# Side chains along a strand interface with a PilZ domain-containing protein

An exposed β-strand offers backbone amides and carbonyls that almost any sequence could pair with, so a binder must also fit the side chains around them. This was the problem posed by a PilZ domain-containing protein from the Terrabacteria group, at a site mixing hydrophobic and polar residues. All structures here, and every gain, loss or lack of change, were computed rather than measured.

Target: MQISEIQIGAKIEVEVKYNGRNVSFRSQVVFIQDSSVIVNAITVDEQTLGFSENCQINFLYIVDGKVFAWENVTVKLIKYEGKLYHLIVLSGEGIPYNRRNSYRMYIGEDMPLYINTPNGSSAINVLVKDISENGVAFITKDDLSINRTFRLKLKDSNNRFITLSGIIIRKEYLEHLQSYLYGCRFNENNSTLGRYIAQRQIELLRKKSSSPMLSQNRTRHTLRQKPNRHN

Starting minibinder: MLISITVKLDDDKLIITIVDEDGNETEHIIEGVSFDEDDNVIFKPTKIDGLPDMPVILPNGSIVIIKDNVVMSPLDYLQ

Predicted complex (target, then binder):
Amino acid sequence: MQISEIQIGAKIEVEVKYNGRNVSFRSQVVFIQDSSVIVNAITVDEQTLGFSENCQINFLYIVDGKVFAWENVTVKLIKYEGKLYHLIVLSGEGIPYNRRNSYRMYIGEDMPLYINTPNGSSAINVLVKDISENGVAFITKDDLSINRTFRLKLKDSNNRFITLSGIIIRKEYLEHLQSYLYGCRFNENNSTLGRYIAQRQIELLRKKSSSPMLSQNRTRHTLRQKPNRHN
Amino acid sequence: MLISITVKLDDDKLIITIVDEDGNETEHIIEGVSFDEDDNVIFKPTKIDGLPDMPVILPNGSIVIIKDNVVMSPLDYLQ
Repeated sequence: MQISEIQIGAKIEVEVKYNGRNVSFRSQVVFIQDSSVIVNAITVDEQTLGFSENCQINFLYIVDGKVFAWENVTVKLIKYEGKLYHLIVLSGEGIPYNRRNSYRMYIGEDMPLYINTPNGSSAINVLVKDISENGVAFITKDDLSINRTFRLKLKDSNNRFITLSGIIIRKEYLEHLQSYLYGCRFNENNSTLGRYIAQRQIELLRKKSSSPMLSQNRTRHTLRQKPNRHN
Repeated sequence: MLISITVKLDDDKLIITIVDEDGNETEHIIEGVSFDEDDNVIFKPTKIDGLPDMPVILPNGSIVIIKDNVVMSPLDYLQ
């Protein structure tokens, strides 16, 4: 994909890579000049985010369910007519990008989700729909923003906790539940999460053997309203 | 017409470059930047005018905080 094919108003992601982790942030194209793409200022928890010049960053262009990536781009903060933007310098062509497809495990359980506030961490209860090595889908009545950061604390059958951090990348209102469905991406490089998923599959099989009717009914009712925005 | 801000970590130096509306470039260097065992960034809080309030991601994923024209570590910010 050529830089000239990028459309104003298009959805993009900035993917920051460090220590085997990926963190993605969404924005939209505002303007294109030569090899530079100007996007709406990238914010996290309503704060403008700065990127050091030597961060390993990929620019992801999302069109028709496909992703094209420019790797190792430069992201700068610019100010134009009193408003902040990010300027992204691209080189070469956008390459088809294969996002890792992970098995999604159906959960159907309430869990505490932690969000950062200026005064510390705040907990809300969410219904976790499904989880994978890459992300989680959850449902809550709380109105959260795209690019909101969170921590999810998972408890295994041995009462051990796994803490996962991530960012909200999709949001859909479910009218008949009067609640929001959120799609999220984890920051973690996920051998620990892979072990958790395997253990939860074993636990769900034990549960199904013991009380299959009750588990199925709750699962069907709460989790059959799957948003189209899942991977 | 454009103002730009560039942040770079070069070894033990945090280099902040500001380009103003007239194209004038100002470079600020914060020396003695290090990391502890938990990857917390350590340096002396430094006043630099002309910066927006924002967190800045460093190459190792740690964060520097700019607040009220002071560049500081998260530990210093929380105190």

The binder's first strand initially made backbone hydrogen bonds with target E53, L77 and K79, and its sixth with target G50 and S52. Each step applied substitutions to the reference, the best design up to that point.

## Step 1: S4T

S4T improved predicted binding and became the reference. On the first strand, serine had only grazed target L77 and I78, whereas threonine packed against target K76 and I78. Its extra methyl group and β-branched preference for strands plausibly outweighed the loss of binder M1's contact with target Y80.

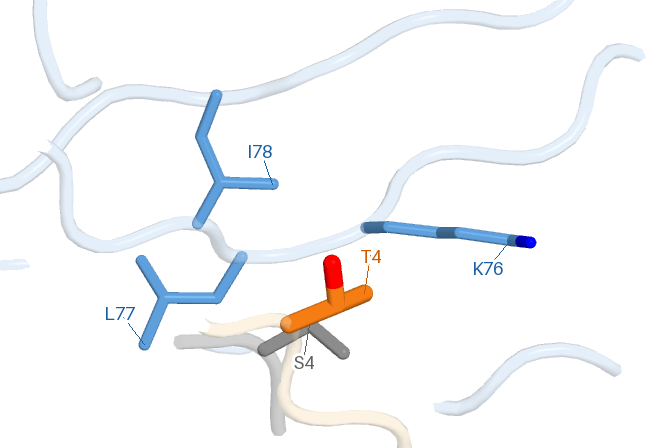
S4T beside target K76, L77 and I78, with the old side chain gray, the new one orange and target residues blue. Dashes in these pictures mark polar contacts in a single prediction; the text follows the consensus of the predictions, so the two can differ.

## Step 2: L2N/D38F

L2N/D38F underperformed in silico and was dropped. In the N-terminal loop, leucine had lain against target I78 and Y80. Asparagine kept Y80 and hydrogen-bonded to the target E81 backbone, but gave up I78, possibly a poor trade. Loop position 38 had no persistent target contact in either form.

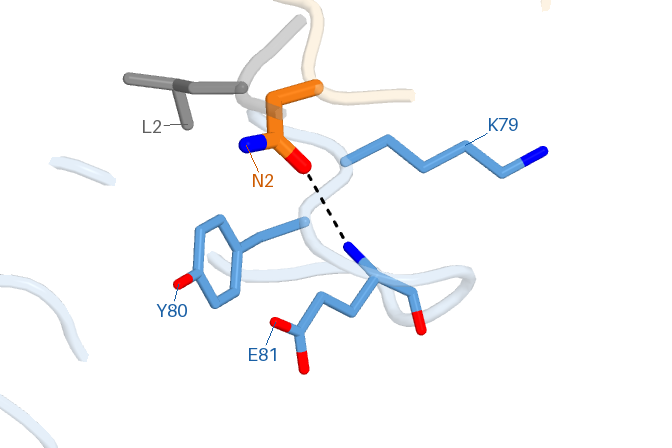
L2N near target K79, Y80 and E81, with the old binder overlaid on the new pose.

## Step 3: L2E/N40L

With L2E/N40L, predicted binding was weaker. Glutamate hydrogen-bonded to the backbone of target K79, E81 and G82 and leaned on K79, but lost leucine's packing with I78 and Y80. Position 40, on the fifth strand, made no lasting contact. Both polar replacements suggested that position 2 needed hydrophobic character, though neither was tested alone.

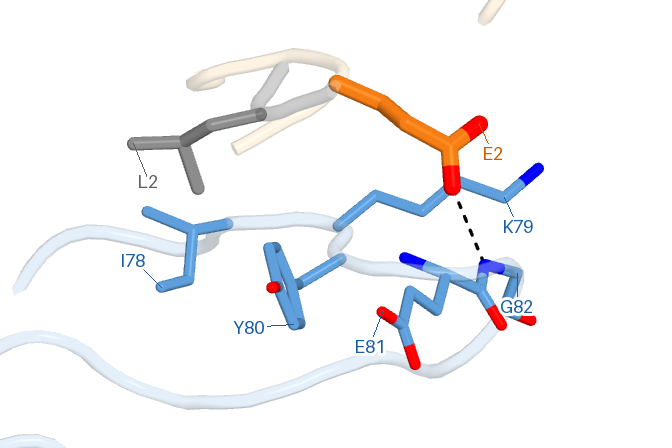
L2E among target I78, K79, Y80, E81 and G82.

## Step 4: I3T/P55A

I3T/P55A was predicted to be advantageous and was carried forward. Position 3 kept its backbone bond to target K79. On the sixth strand, alanine retained proline's bond to target G50, added one to T48, and packed on Y196 instead of L49. Alanine has the amide hydrogen that proline lacks, which may have extended the strand pairing, but neighboring contacts also rearranged and neither substitution was isolated.

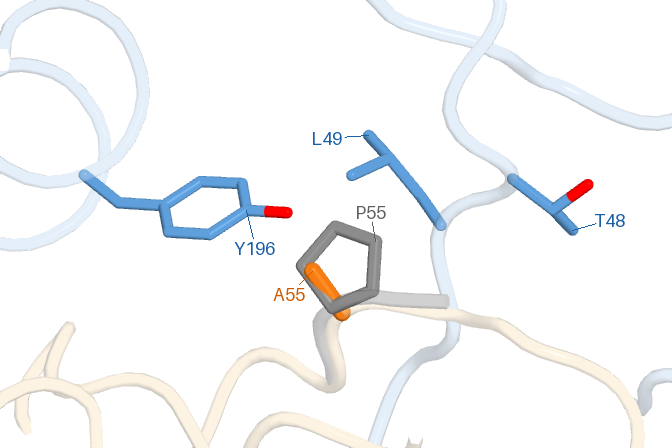
P55A with target T48, L49 and Y196, the old binder superimposed on the new pose.

## Step 5: D53Y

D53Y greatly reduced predicted binding. The loop aspartate had scarcely reached target Q47 and T48, while tyrosine packed against target Q47 and R200 and hydrogen-bonded to R200. These added contacts did not explain the decline, and aspartate stayed.

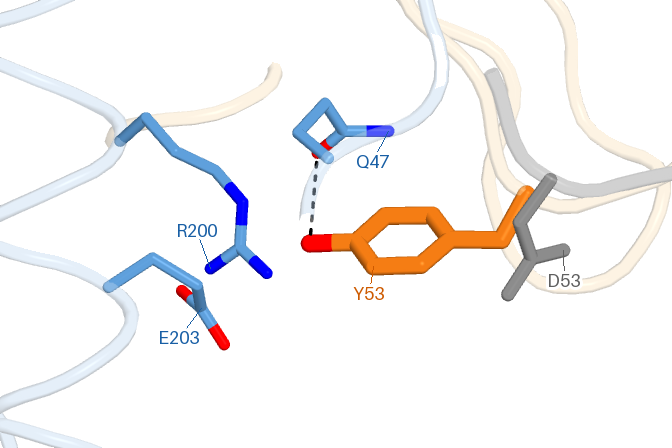
D53Y near target Q47, R200 and E203.

## Step 6: K8L/K44E

Predicted binding was essentially unchanged by K8L/K44E, so the reference stood. On the first strand, leucine settled against target N54, where lysine had only brushed E53 and N54. Loop position 44 formed no stable contact with either charge, and binder V56 lost its packing on target S52.

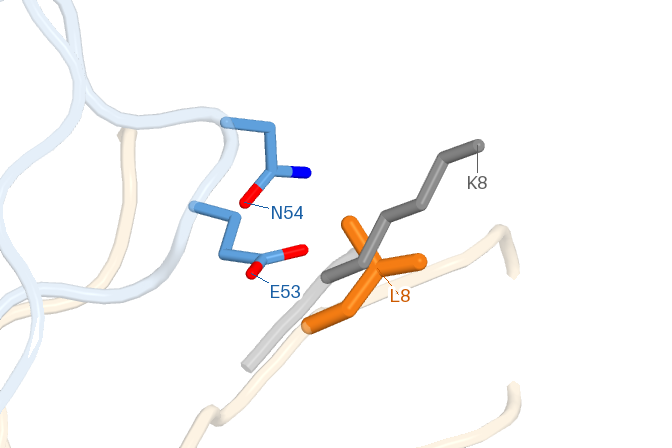
K8L beside target E53 and N54.

## Step 7: T4F

T4F was predicted to be damaging. Phenylalanine kept target I78 but exchanged K76 for L87. The pose shifted, and the binder lost contacts with target T192 and Y196. The ring was probably too bulky for the original arrangement, and threonine was retained.

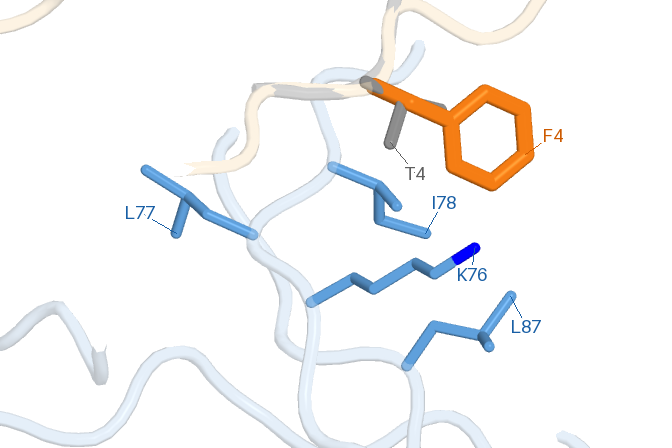
T4F with target K76, L77, I78 and L87.

## Step 8: K8L/S73T

K8L/S73T outperformed the reference in silico and replaced it. Leucine again packed on target N54, while loop position 73 made no sustained contact. Binder L9 gained a backbone hydrogen bond to target S52 as binder I57 lost one, and binder V56 moved its packing from target S52 to F51. Since K8L had been merely tolerated alongside K44E, the gain could not be assigned to leucine alone.

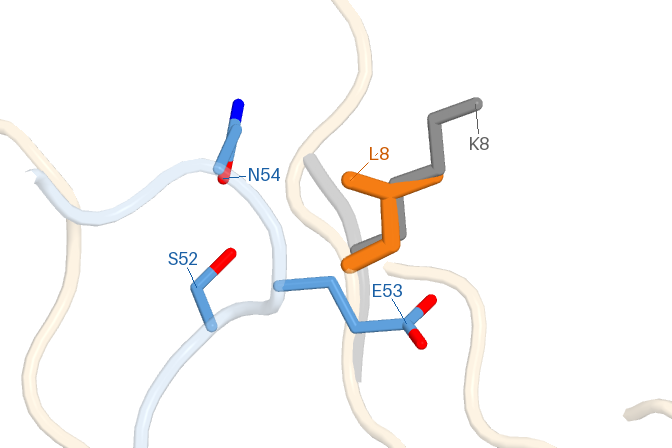
K8L near target S52, E53 and N54.

## Step 9: M1F/A55I

Predicted binding was much weaker with M1F/A55I. The terminal methionine had had only a glancing contact with target Y80, while alanine lay against target Q47 and paired with T48 and G50. The variant gave no reliable pose and was discarded. Crowding at position 55 was conceivable, but M1F could also have contributed.

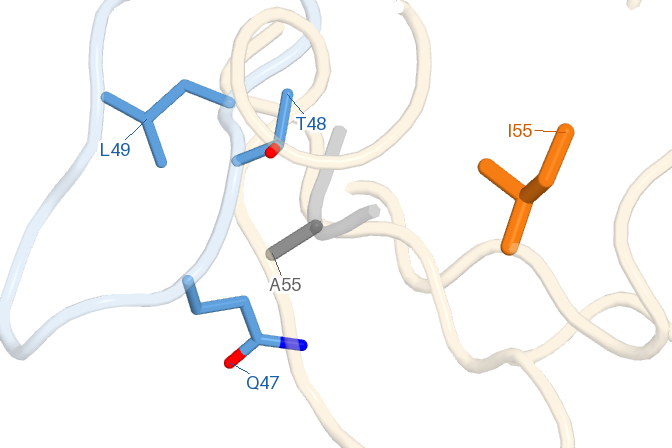
A55I placed on the earlier design's pose, beside target Q47, T48 and L49.

## Step 10: T4S

The reversion T4S reduced predicted binding. Packing on target K76 and I78 gave way to faint contact with L77 and I78, and binder T6 also lost target K76. With serine apparently too small and phenylalanine too large, threonine remained.

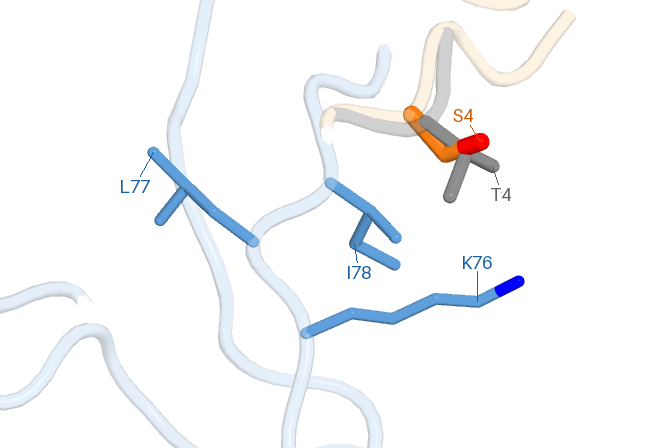
T4S beside target K76, L77 and I78.

## Step 11: T3Y

T3Y underperformed in silico and was set aside. Tyrosine preserved the backbone bond to target K79 and added packing on that residue, but binder L2 and T4 both lost target I78. The ring seemed to gain its contact at its neighbors' expense.

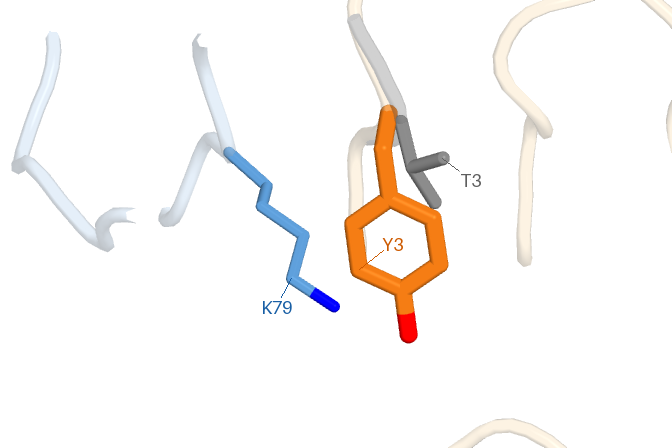
T3Y against target K79, with the old binder overlaid on the new pose.

## Step 12: L9H/V56E

L9H/V56E was predicted to be severely damaging and was rejected. Histidine lost L9's backbone bonds to target S52 and N54, and binder T6 and L8 lost packing too. On the sixth strand, glutamate kept valine's contacts with target G50 and F51 and hydrogen-bonded to the S52 backbone. Either a loosened first strand or a charge beside F51 could have been responsible.

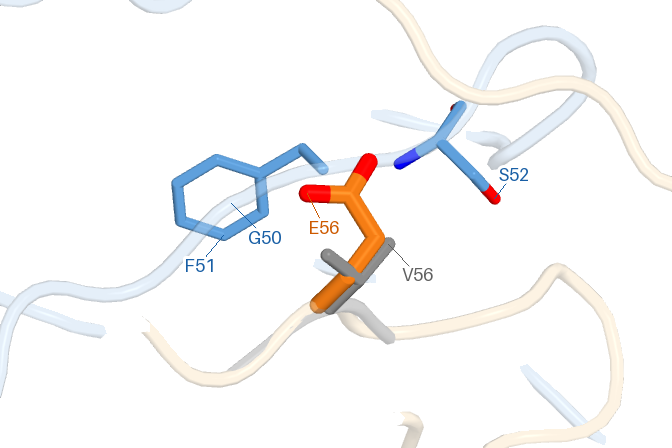
V56E with target G50, F51 and S52, the old binder superimposed on the new pose.

## Step 13: T3I/A55K

T3I/A55K gave weaker predicted binding and was not kept. Isoleucine maintained the backbone bond to target K79, and lysine preserved alanine's contacts with target Q47, T48 and G50. The contacts offered no explanation, and the cost could have come from either position.

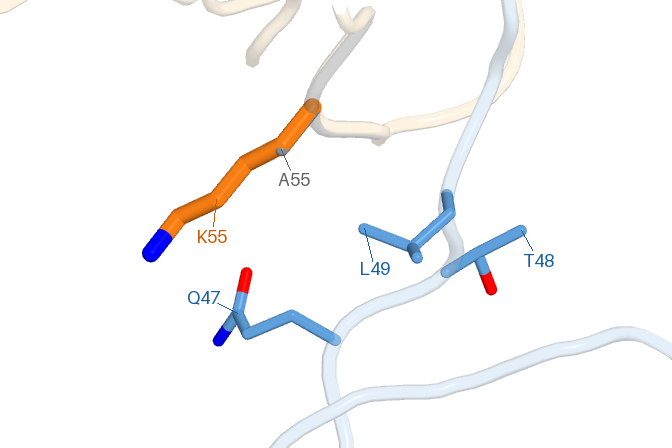
A55K beside target Q47, T48 and L49.

## Step 14: T3Y/G61F

Predicted binding fell with T3Y/G61F, leaving the reference in place. On the seventh strand, glycine had hardly met target Y18, whereas phenylalanine spread across target V16, K17, Y18, R21, N22 and V23. Tyrosine again packed on target K79 while binder L2 lost target I78. T3Y had already underperformed alone, so the effect of G61F remained uncertain.

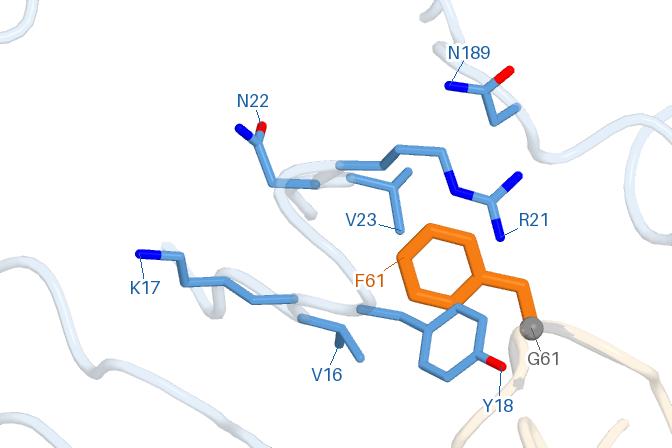
G61F among target V16, K17, Y18, R21, N22, V23 and N189, with the old binder overlaid on the new pose.

## Step 15: V7G/A55L

V7G/A55L sharply reduced predicted binding and was dropped. Valine had paired with the target E53 backbone, and alanine with target T48 and G50, but the variant could not be placed with confidence. Flexible glycine may have destabilized the first strand, or leucine may have fitted poorly on the sixth.

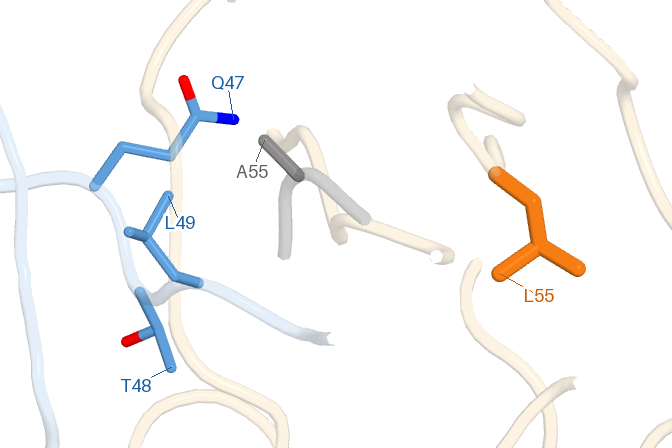
A55L placed on the earlier design's pose, near target Q47, T48 and L49.

## The resulting design

The best design came from step 8 and carried I3T/S4T/K8L/P55A/S73T. Its modelled interface was confident, and its predicted binding was far stronger than that of the start.

Final sequence: MLTTITVLLDDDKLIITIVDEDGNETEHIIEGVSFDEDDNVIFKPTKIDGLPDMAVILPNGSIVIIKDNVVMTPLDYLQ

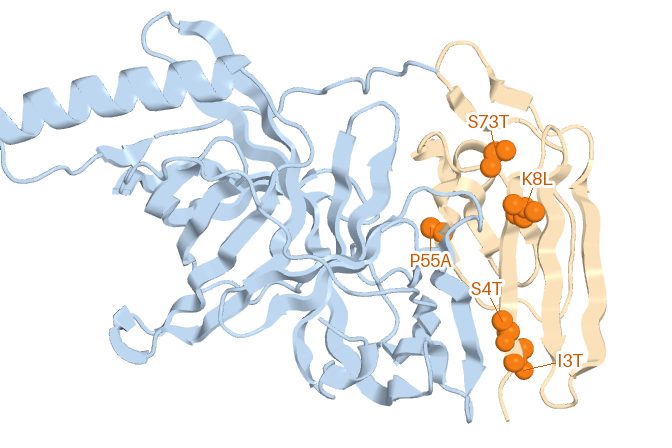
The final complex, with the target pale blue, the binder pale orange and side chains that differ from the start as orange spheres.

## What the predictions favored

The predictions favored backbone pairing along two binder strands. Binder T3, I5, V7 and L9 bonded to target K79, L77, E53 and S52/N54, respectively, while binder A55 and I57 bonded to target T48, G50 and S52.

The clearest side-chain preference was threonine at binder position 4, against target K76 and I78. Threonine also outperformed tyrosine at position 3. Support for alanine at 55, leucine at 8 and threonine at 73 came only from paired substitutions. Hydrophobic packing completed the modelled interface: binder L2 on target I78 and Y80, M54 on target L77, V56 on target F51, and I57 on target F25 and F51.

The predictions argued against aromatic rings at binder positions 3, 4 and 53, even where they added contacts. More tentatively, they disfavored polar residues at 2, larger side chains at 55, glycine at 7, histidine at 9 and glutamate at 56.